# A nanobody against the Spo0A C-terminal domain

A glutamate on a helix near the target's N terminus was the site's most distinctive residue, a negative charge beside a cluster of hydrophobic side chains. The target was the C-terminal domain of sporulation initiation factor Spo0A from an unclassified Caudoviricetes phage, and the binder was a 124-residue nanobody.

Target sequence: MNNRDEIKQELIGLGFNVNSKGIAYFIDAIEYIKENTLEWETMTIYEFIAKKHNSTISRVERTMRFAIEPAIKNIQEKYRYYYKINTSKFLNLIRIQMI

Starting nanobody: QVQLVESGGGLVQTGDSLRLSCAASGRTFSTFFMGWFRQAPGKERELVAAINIRGGRTYYADFAKGRFTISRDNAKNMLYLRMSSLKPEDTAVYYCAASGRILFTTDERNYDYWGQGTQVTVSS

Co-folded model of the target and the binder:
């Protein structure tokens, strides 16, 4: 079984739409975090995704921001983090689990 | 995909120490949460210890605290369990397991990859 498929299924379980372009970007971001141990800047992750998909940082940021919206309440429940969730915070919550 | 092979089990005496190793094949070892589980005859499999991707966070079952140490070497694709002060009740098959999940987990159901196990037998 493909590790990207495992990540995808977990994101769907949090409420990400399986058909959204943004779920693919989140999979790329999570793979990047798993492979790049000390990278903390969300901008670097956006740059990576933008280059991979021949897009811009702004388009990547917007696509990911829209994609996370239906998952926010589930993320808050699963991470027991009951404050505002944006893309950068979610990626940091994931990063903290790995370091 | 990751494939896991345990080694280092054997017959030892009460009070002895033993180090188990788990060799992972695959370039993605450093993307997995890892755990050691054990199963004694006639008993359910149970968590022994778990470690996150970078090794900064560990969990130990109560019976393992102070006696067992989980560690990993991501450069060598190796997971370890050092067991000390072994007791007859530690007799079991020990399994290496990997989780590709996003959250650090101690729930056996979230570990998708398993080794074949290595027997540890502790005599009195």
């Amino acid at each position: 079984m493909n590790n990207r498929d495992e990540i995808k299924q977990e994101l769907i379980g949090l409420g990400f739409n399986v058909n959204s372009k943004g779920i693919a970007y989140f999979i790329d971001a999570i793979e990047y975090i798993k492979e790049n141990t000390l990278e903390w800047e969300t901008m670097t992750i956006y740059e990576f995704i933008a280059k991979k998909h021949n897009s811009t940082i702004s388009r990547v940021e917007r696509t990911m921001r829209f994609a996370i919206e239906p998952a926010i309440k589930n993320i808050q429940e699963k991470y027991r983090y009951y404050y505002k969730i944006n893309t950068s915070k979610f990626l940091n919550l994931i990063r903290i689990q790995m370091i | 995909q990751v494939q896991l092979v345990e080694s280092g089990g054997g017959l030892v005496q009460t009070g002895d120490s033993l180090r188990l190793s788990c060799a992972a094949s695959g370039r993605t070892f450093s993307t997995f949460f890892m755990g050691w589980f054990r199963q004694a005859p006639g008993k359910e499999r149970e968590l022994v210890a778990a470690i996150n991707i970078r090794g900064g966070r560990t969990y130990y079952a109560d019976f393992a605290k102070g006696r067992f140490t989980i560690s990993r070497d991501n450069a060598k694709n190796m997971l370890y369990l050092r067991m000390s002060s072994l007791k007859p009740e530690d007799t079991a098959v020990y399994y290496c397991a990997a989780s590709g999940r996003i959250l650090f987990t101690t729930d056996e159901r979230n570990y998708d990859y398993w080794g074949q196990g290595t027997q540890v037998t502790v005599s009195s």

All structures were computed rather than measured, and every statement about binding is a prediction based on the modelled interface. Residues are numbered sequentially along each chain, without an antibody numbering scheme. Each trial changed the best nanobody so far, called the reference, and was compared with it.

## CDR3 and CDR2

Trial 1 made the change R101->E in CDR3. The starting design had no reliable pose, so the arginine's partners were unknown. Predicted binding was weaker, and the change was dropped. The variant could not be placed reliably either, so no contacts explained the cost of reversing this charge.

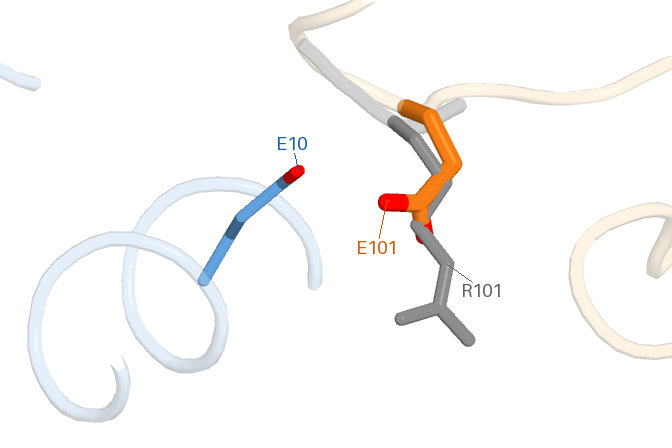
R101->E near target E10, with the old side chain in gray, the new one in orange and the target in blue. Throughout, dashed lines are the polar contacts of just the one model drawn; the description keeps to bonds found in a majority of the models.

Trial 2 combined I53->V in CDR2 with R109->E in CDR3, again at positions with no known partners. Predicted affinity was higher, and this design became the reference. It had a defined pose, with binder V53 against target M98, while binder E109 made no lasting contact. The smaller side chain may have fitted better, or the charge reversal may have acted indirectly; the trial did not separate them.

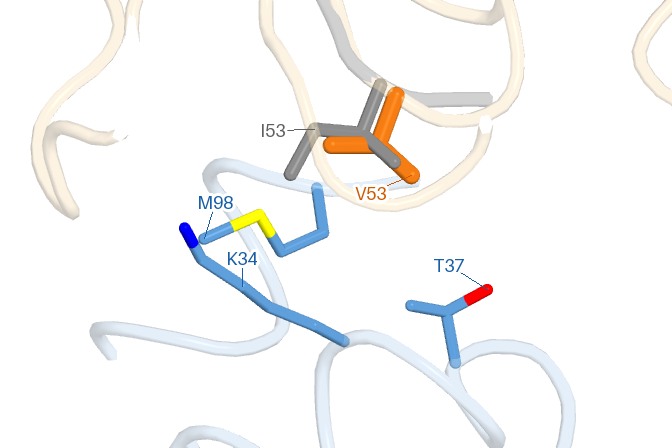
I53->V beside target K34, T37 and M98.

Trial 3 tested I102->V in CDR3. The isoleucine lay against target E10, I30 and I94, and its backbone hydrogen-bonded to E10. Predicted affinity came out lower, so isoleucine stayed. The valine variant had no dependable pose. Valine is one carbon smaller and probably filled this largely hydrophobic patch less well.

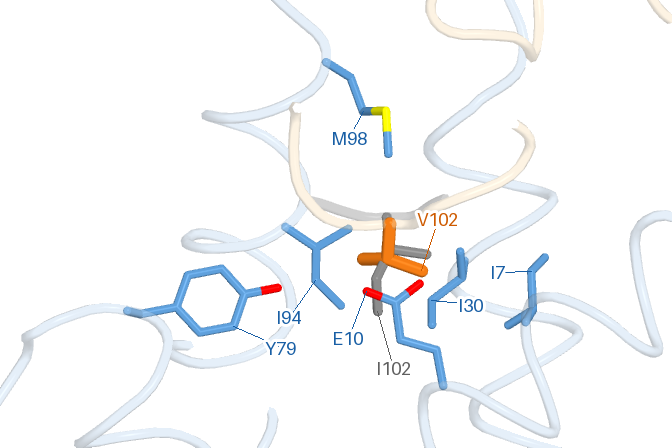
I102->V among target I7, E10, I30, Y79, I94 and M98.

Trial 4 introduced F104->K, where the binder's backbone hydrogen-bonded to target Q97. Predicted binding was much weaker, and the reference stood. No clear pose emerged. Lysine could make the same backbone bond, so that contact did not explain the loss, though the ring may have helped shape CDR3.

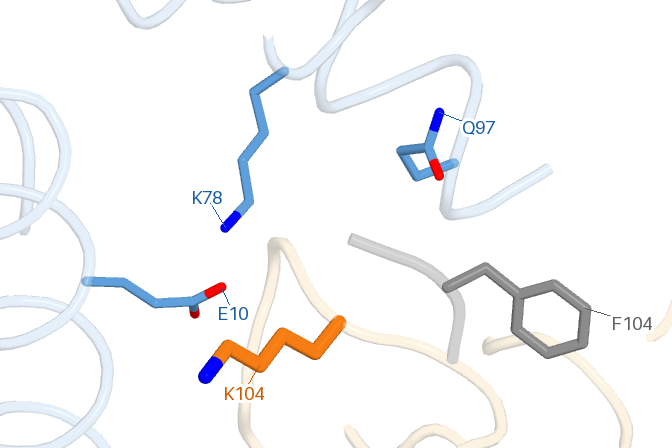
F104->K overlaid on the reference pose, with target E10, K78 and Q97.

## The target's C-terminal end and its neighbours

Trial 5 paired R27->K in CDR1 with R54->F in CDR2. Binder R27 only grazed target N3, whereas binder R54 rested on target L38, M98 and I99 and shared a backbone hydrogen bond with M98. Predicted binding was much stronger, and both changes were carried forward.

Binder F54 kept the backbone bond and settled against target T37 and I99, while binder K27 had no steady partner. Elsewhere, binder V53 gained a backbone hydrogen bond with target M98, and binder R101 gained a salt bridge with target E10. The aromatic ring plausibly suited this mostly nonpolar surface better than arginine and helped seat the loops, although neither change was tested alone.

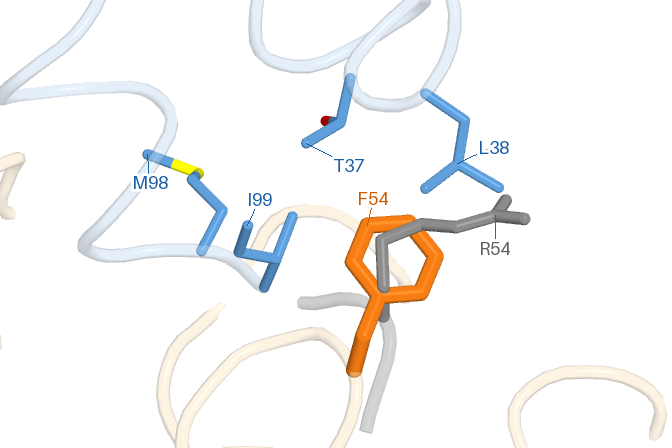
R54->F beside target T37, L38, M98 and I99.

Trial 6 made L103->F and F104->L in CDR3. Binder L103 touched target Y79 and Q97 and hydrogen-bonded through its backbone to target E10, while the backbone of binder F104 bonded to Q97. The pair gave much lower predicted affinity and was discarded. The variant lacked a reliable pose. A ring may have been too bulky at 103, or missed at 104, or both.

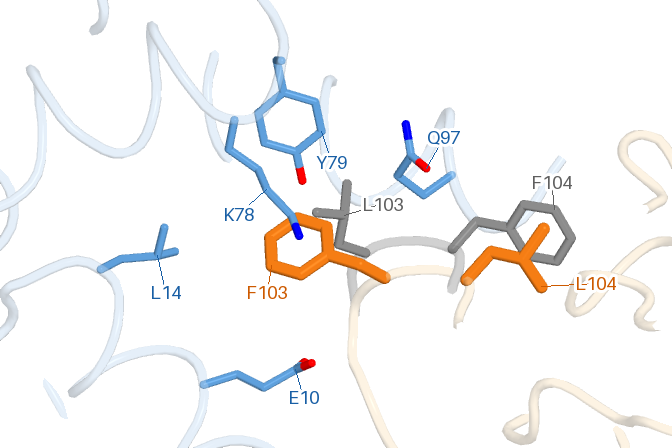
L103->F and F104->L with target E10, L14, K78, Y79 and Q97.

Trial 7 combined I102->A with F104->L, altering the residue that covered target E10, I30 and I94 and the one whose backbone held target Q97. Predicted binding became much weaker, and neither change was kept. New contacts could not be assigned. Alanine would leave much of the hydrophobic patch uncovered, consistent with the valine result, but the change at 104 may have contributed.

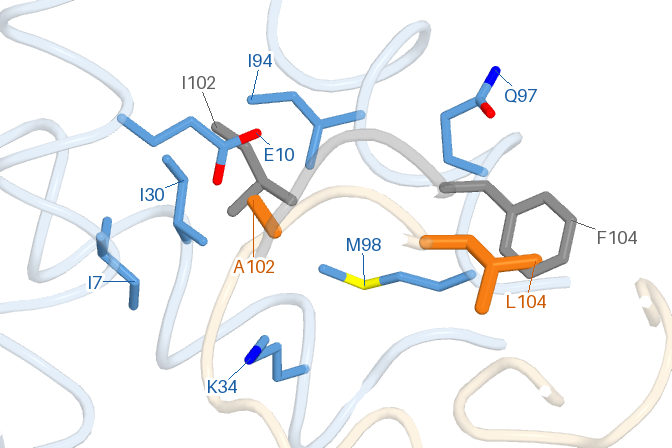
I102->A and F104->L with target residues including E10, I30, I94 and Q97.

Trial 8 joined N52->F in CDR2 to L103->N in CDR3. Binder N52 hydrogen-bonded to the backbone of target Q97 and M98, and binder L103 leaned on target Y79 and Q97. Predicted affinity was far lower, leaving the reference in place. The pose was uncertain, and either change could have been responsible: phenylalanine lacks asparagine's hydrogen-bonding amide, and asparagine lacks leucine's nonpolar surface.

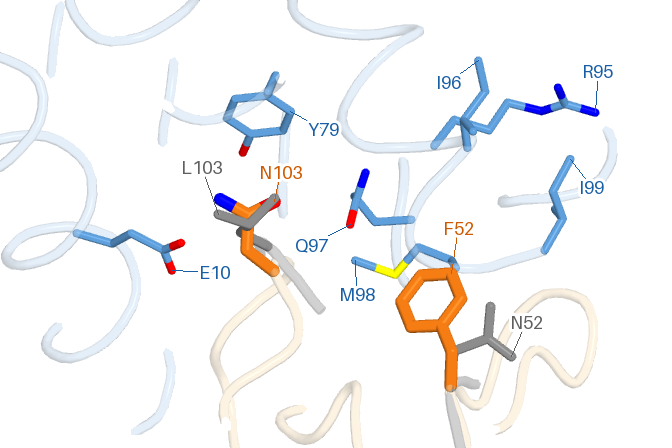
N52->F and L103->N overlaid on the reference pose, with target E10, Y79 and R95 through I99.

## The target's N-terminal end

Trial 9 tested D112->H in CDR3, where the aspartate sat close to another negative charge, target E6. Predicted binding was stronger, and the variant became the reference. Binder H112 lay against target M1 and E6. Histidine probably relieved the repulsion while offering a ring for packing.

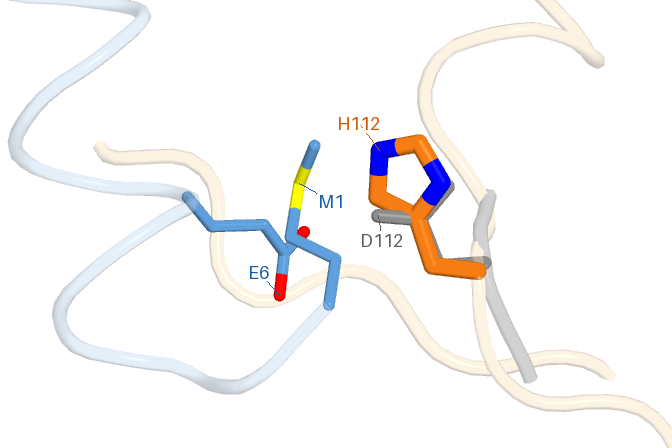
D112->H beside target M1 and E6.

Trial 10 combined the reversion V53->I with R101->G. Binder V53 touched target M98 and bonded to its backbone, while binder R101 lay along target E10 in a salt bridge. With these changes predicted affinity was much lower, and both were dropped.

Binder I53 kept the contacts valine had made. Binder G101 lost the salt bridge and formed a backbone hydrogen bond to target K34. Binder I102 and L103 also reached target I7 and K78, respectively, and binder Y113 hydrogen-bonded to target E6, but these gains did not compensate. The missing salt bridge, perhaps with glycine's flexibility, was a plausible cause, though a cost at 53 could not be excluded.

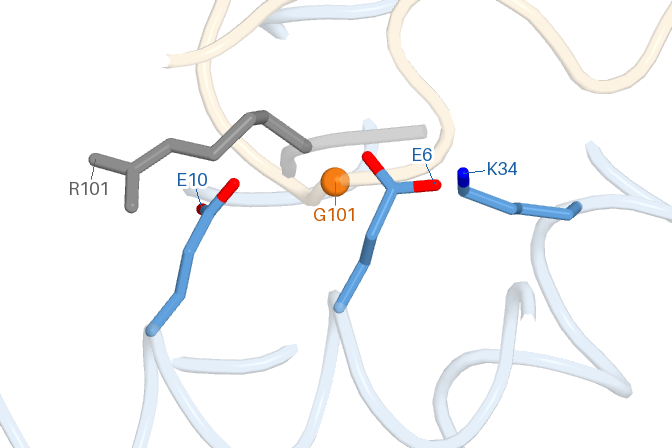
R101->G with target E6, E10 and K34.

## CDR2 along the target's last residues

Trial 11 made V53->K and R57->Q. Binder V53 sat against target M98, and binder R57 hydrogen-bonded to target Q97. Much weaker predicted binding ruled the pair out. No trustworthy pose remained. Lysine may have been ill suited to a spot beside target M98 and K34, and the shorter glutamine may have failed to reach Q97.

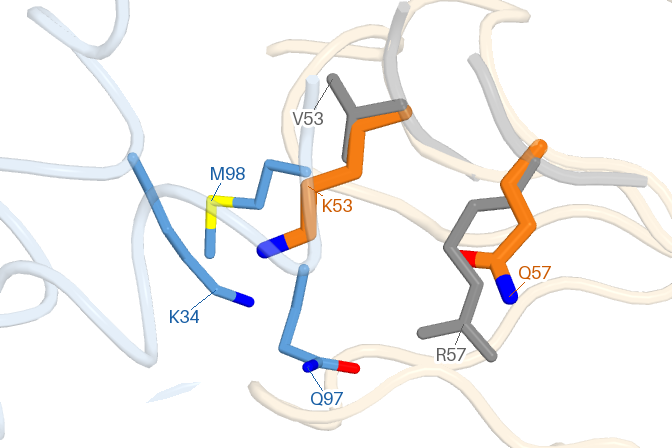
V53->K and R57->Q overlaid on the reference pose, with target K34, Q97 and M98.

Trial 12 paired N52->T with G56->D. Binder N52 bonded to the main chain of target Q97 and M98, and binder G56 shared a backbone hydrogen bond with target I99. Predicted affinity was far lower, so the reference stayed. The variant could not be positioned with confidence. Threonine may have lacked asparagine's reach, or aspartate may have distorted a turn that suited glycine.

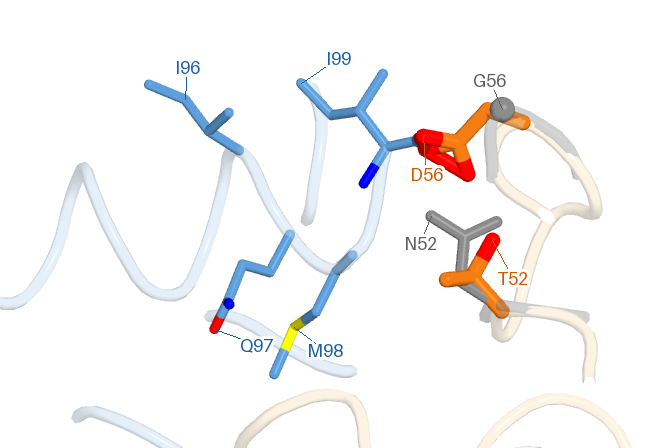
N52->T and G56->D beside target I96, Q97, M98 and I99.

## The middle of CDR3 and the CDR1 edge

Trial 13 introduced I102->Q at the binder's contact with target E10, I30 and I94. Predicted binding was much weaker, and isoleucine was retained. Glutamine gave no settled pose, perhaps because burying an amide among isoleucines is costly. Together with the valine and alanine variants, this suggested that the position needed both bulk and hydrophobicity.

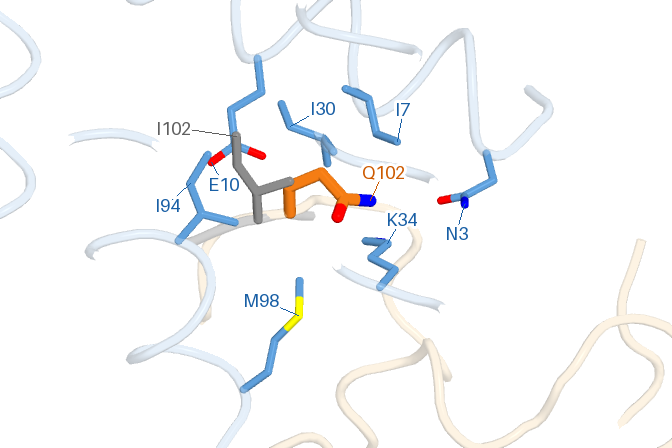
I102->Q overlaid on the reference pose, with target residues including I7, E10, I30 and I94.

Trial 14 tested L103->S. The leucine contacted target Y79 and Q97, with a backbone bond to target E10. The result was much lower predicted affinity, and the change was set aside. Serine hydrogen-bonded to Y79 and still touched Q97, but the bond to E10 disappeared, as did that between binder R57 and Q97. Binder I102 reached target I7, and binder R101 gained a backbone bond to target K34 but came near the positive charge of target K78. A small polar group apparently could not replace leucine's packing, and the surrounding contacts shifted.

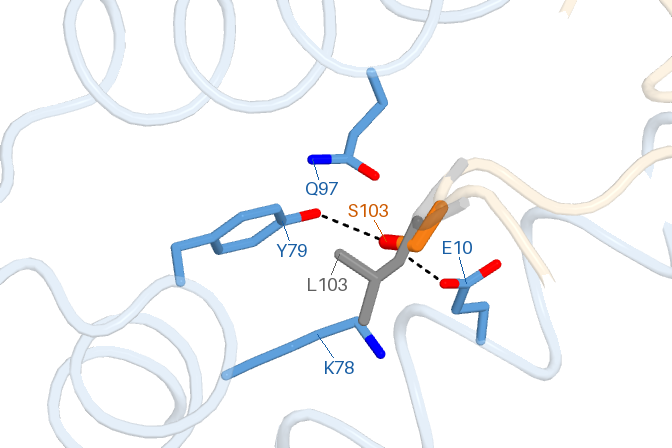
L103->S with target E10, K78, Y79 and Q97.

Trial 15 made R101->N at the salt bridge with target E10. Predicted binding proved far weaker, and arginine stayed. Asparagine hydrogen-bonded to E10 and, through its backbone, to target K34, while binder I102 gained contact with target I7 and L11. A neutral hydrogen bond seemed a poor substitute for the charge pair, a reading that also fitted the glutamate and glycine variants.

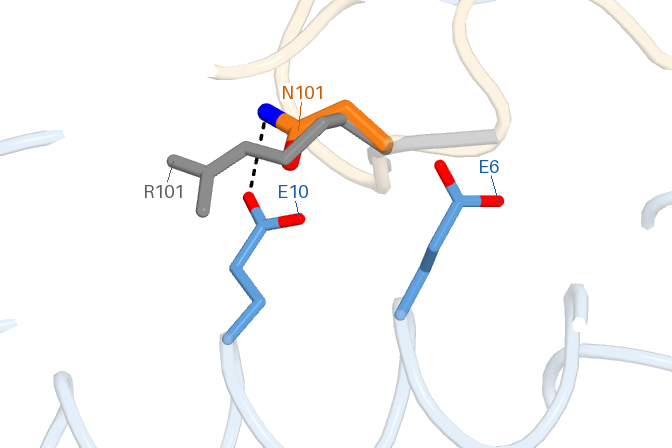
R101->N beside target E6 and E10.

Trial 16 combined T31->V in CDR1 with F104->L in CDR3. Binder T31 rested on target K34, and the backbone of binder F104 bonded to target Q97. Predicted affinity was much lower, and neither change was adopted. There was no reliable pose to interpret. Every design containing F104->L fared badly, but that change was never made alone, so the effect of losing threonine's hydroxyl remained unknown.

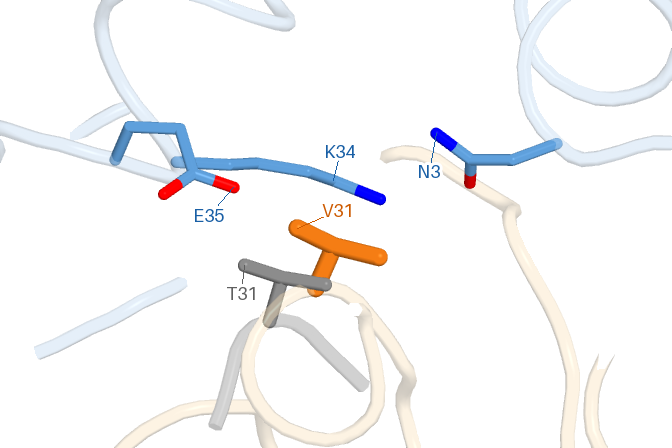
T31->V near target N3, K34 and E35.

## The whole interface

The best design was the reference set in trial 9, carrying R27->K, I53->V, R54->F, R109->E and D112->H. Its modelled interface was confident, and its predicted binding was much stronger than that of the starting nanobody.

Final nanobody: QVQLVESGGGLVQTGDSLRLSCAASGKTFSTFFMGWFRQAPGKERELVAAINVFGGRTYYADFAKGRFTISRDNAKNMLYLRMSSLKPEDTAVYYCAASGRILFTTDEENYHYWGQGTQVTVSS

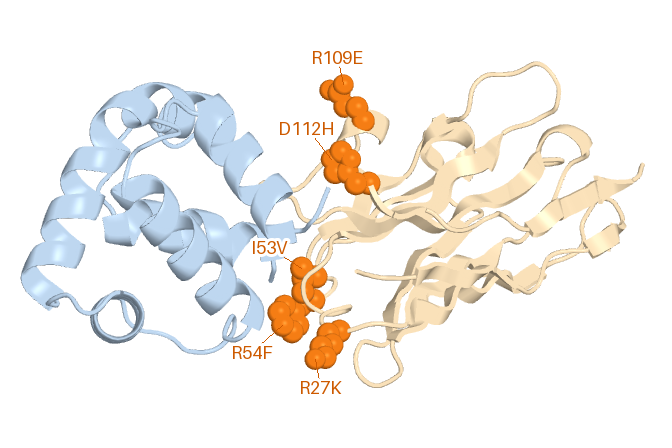
The final complex, with the target in pale blue, the binder in pale orange and side chains that differ from the start as orange spheres.

In CDR3, the predictions favored a stretch gathered around target E10: a positive arginine at binder position 101 for the salt bridge, isoleucine at 102 against target I30 and I94, and leucine at 103 against target Y79 and Q97. They also favored keeping phenylalanine at binder position 104, for reasons the contacts left unclear, and histidine over aspartate at 112, beside target E6.

In CDR2, they favored hydrogen bonds to target Q97 through I99, combined with nonpolar packing. Binder N52, V53, F54, G56 and R57 supplied these, although those positions were only ever changed in pairs with another residue. The changes to avoid were acidic side chains facing target E6 or E10, loss of the positive charge at binder position 101, and smaller or polar side chains at 102 and 103, even when the replacement offered a new hydrogen bond.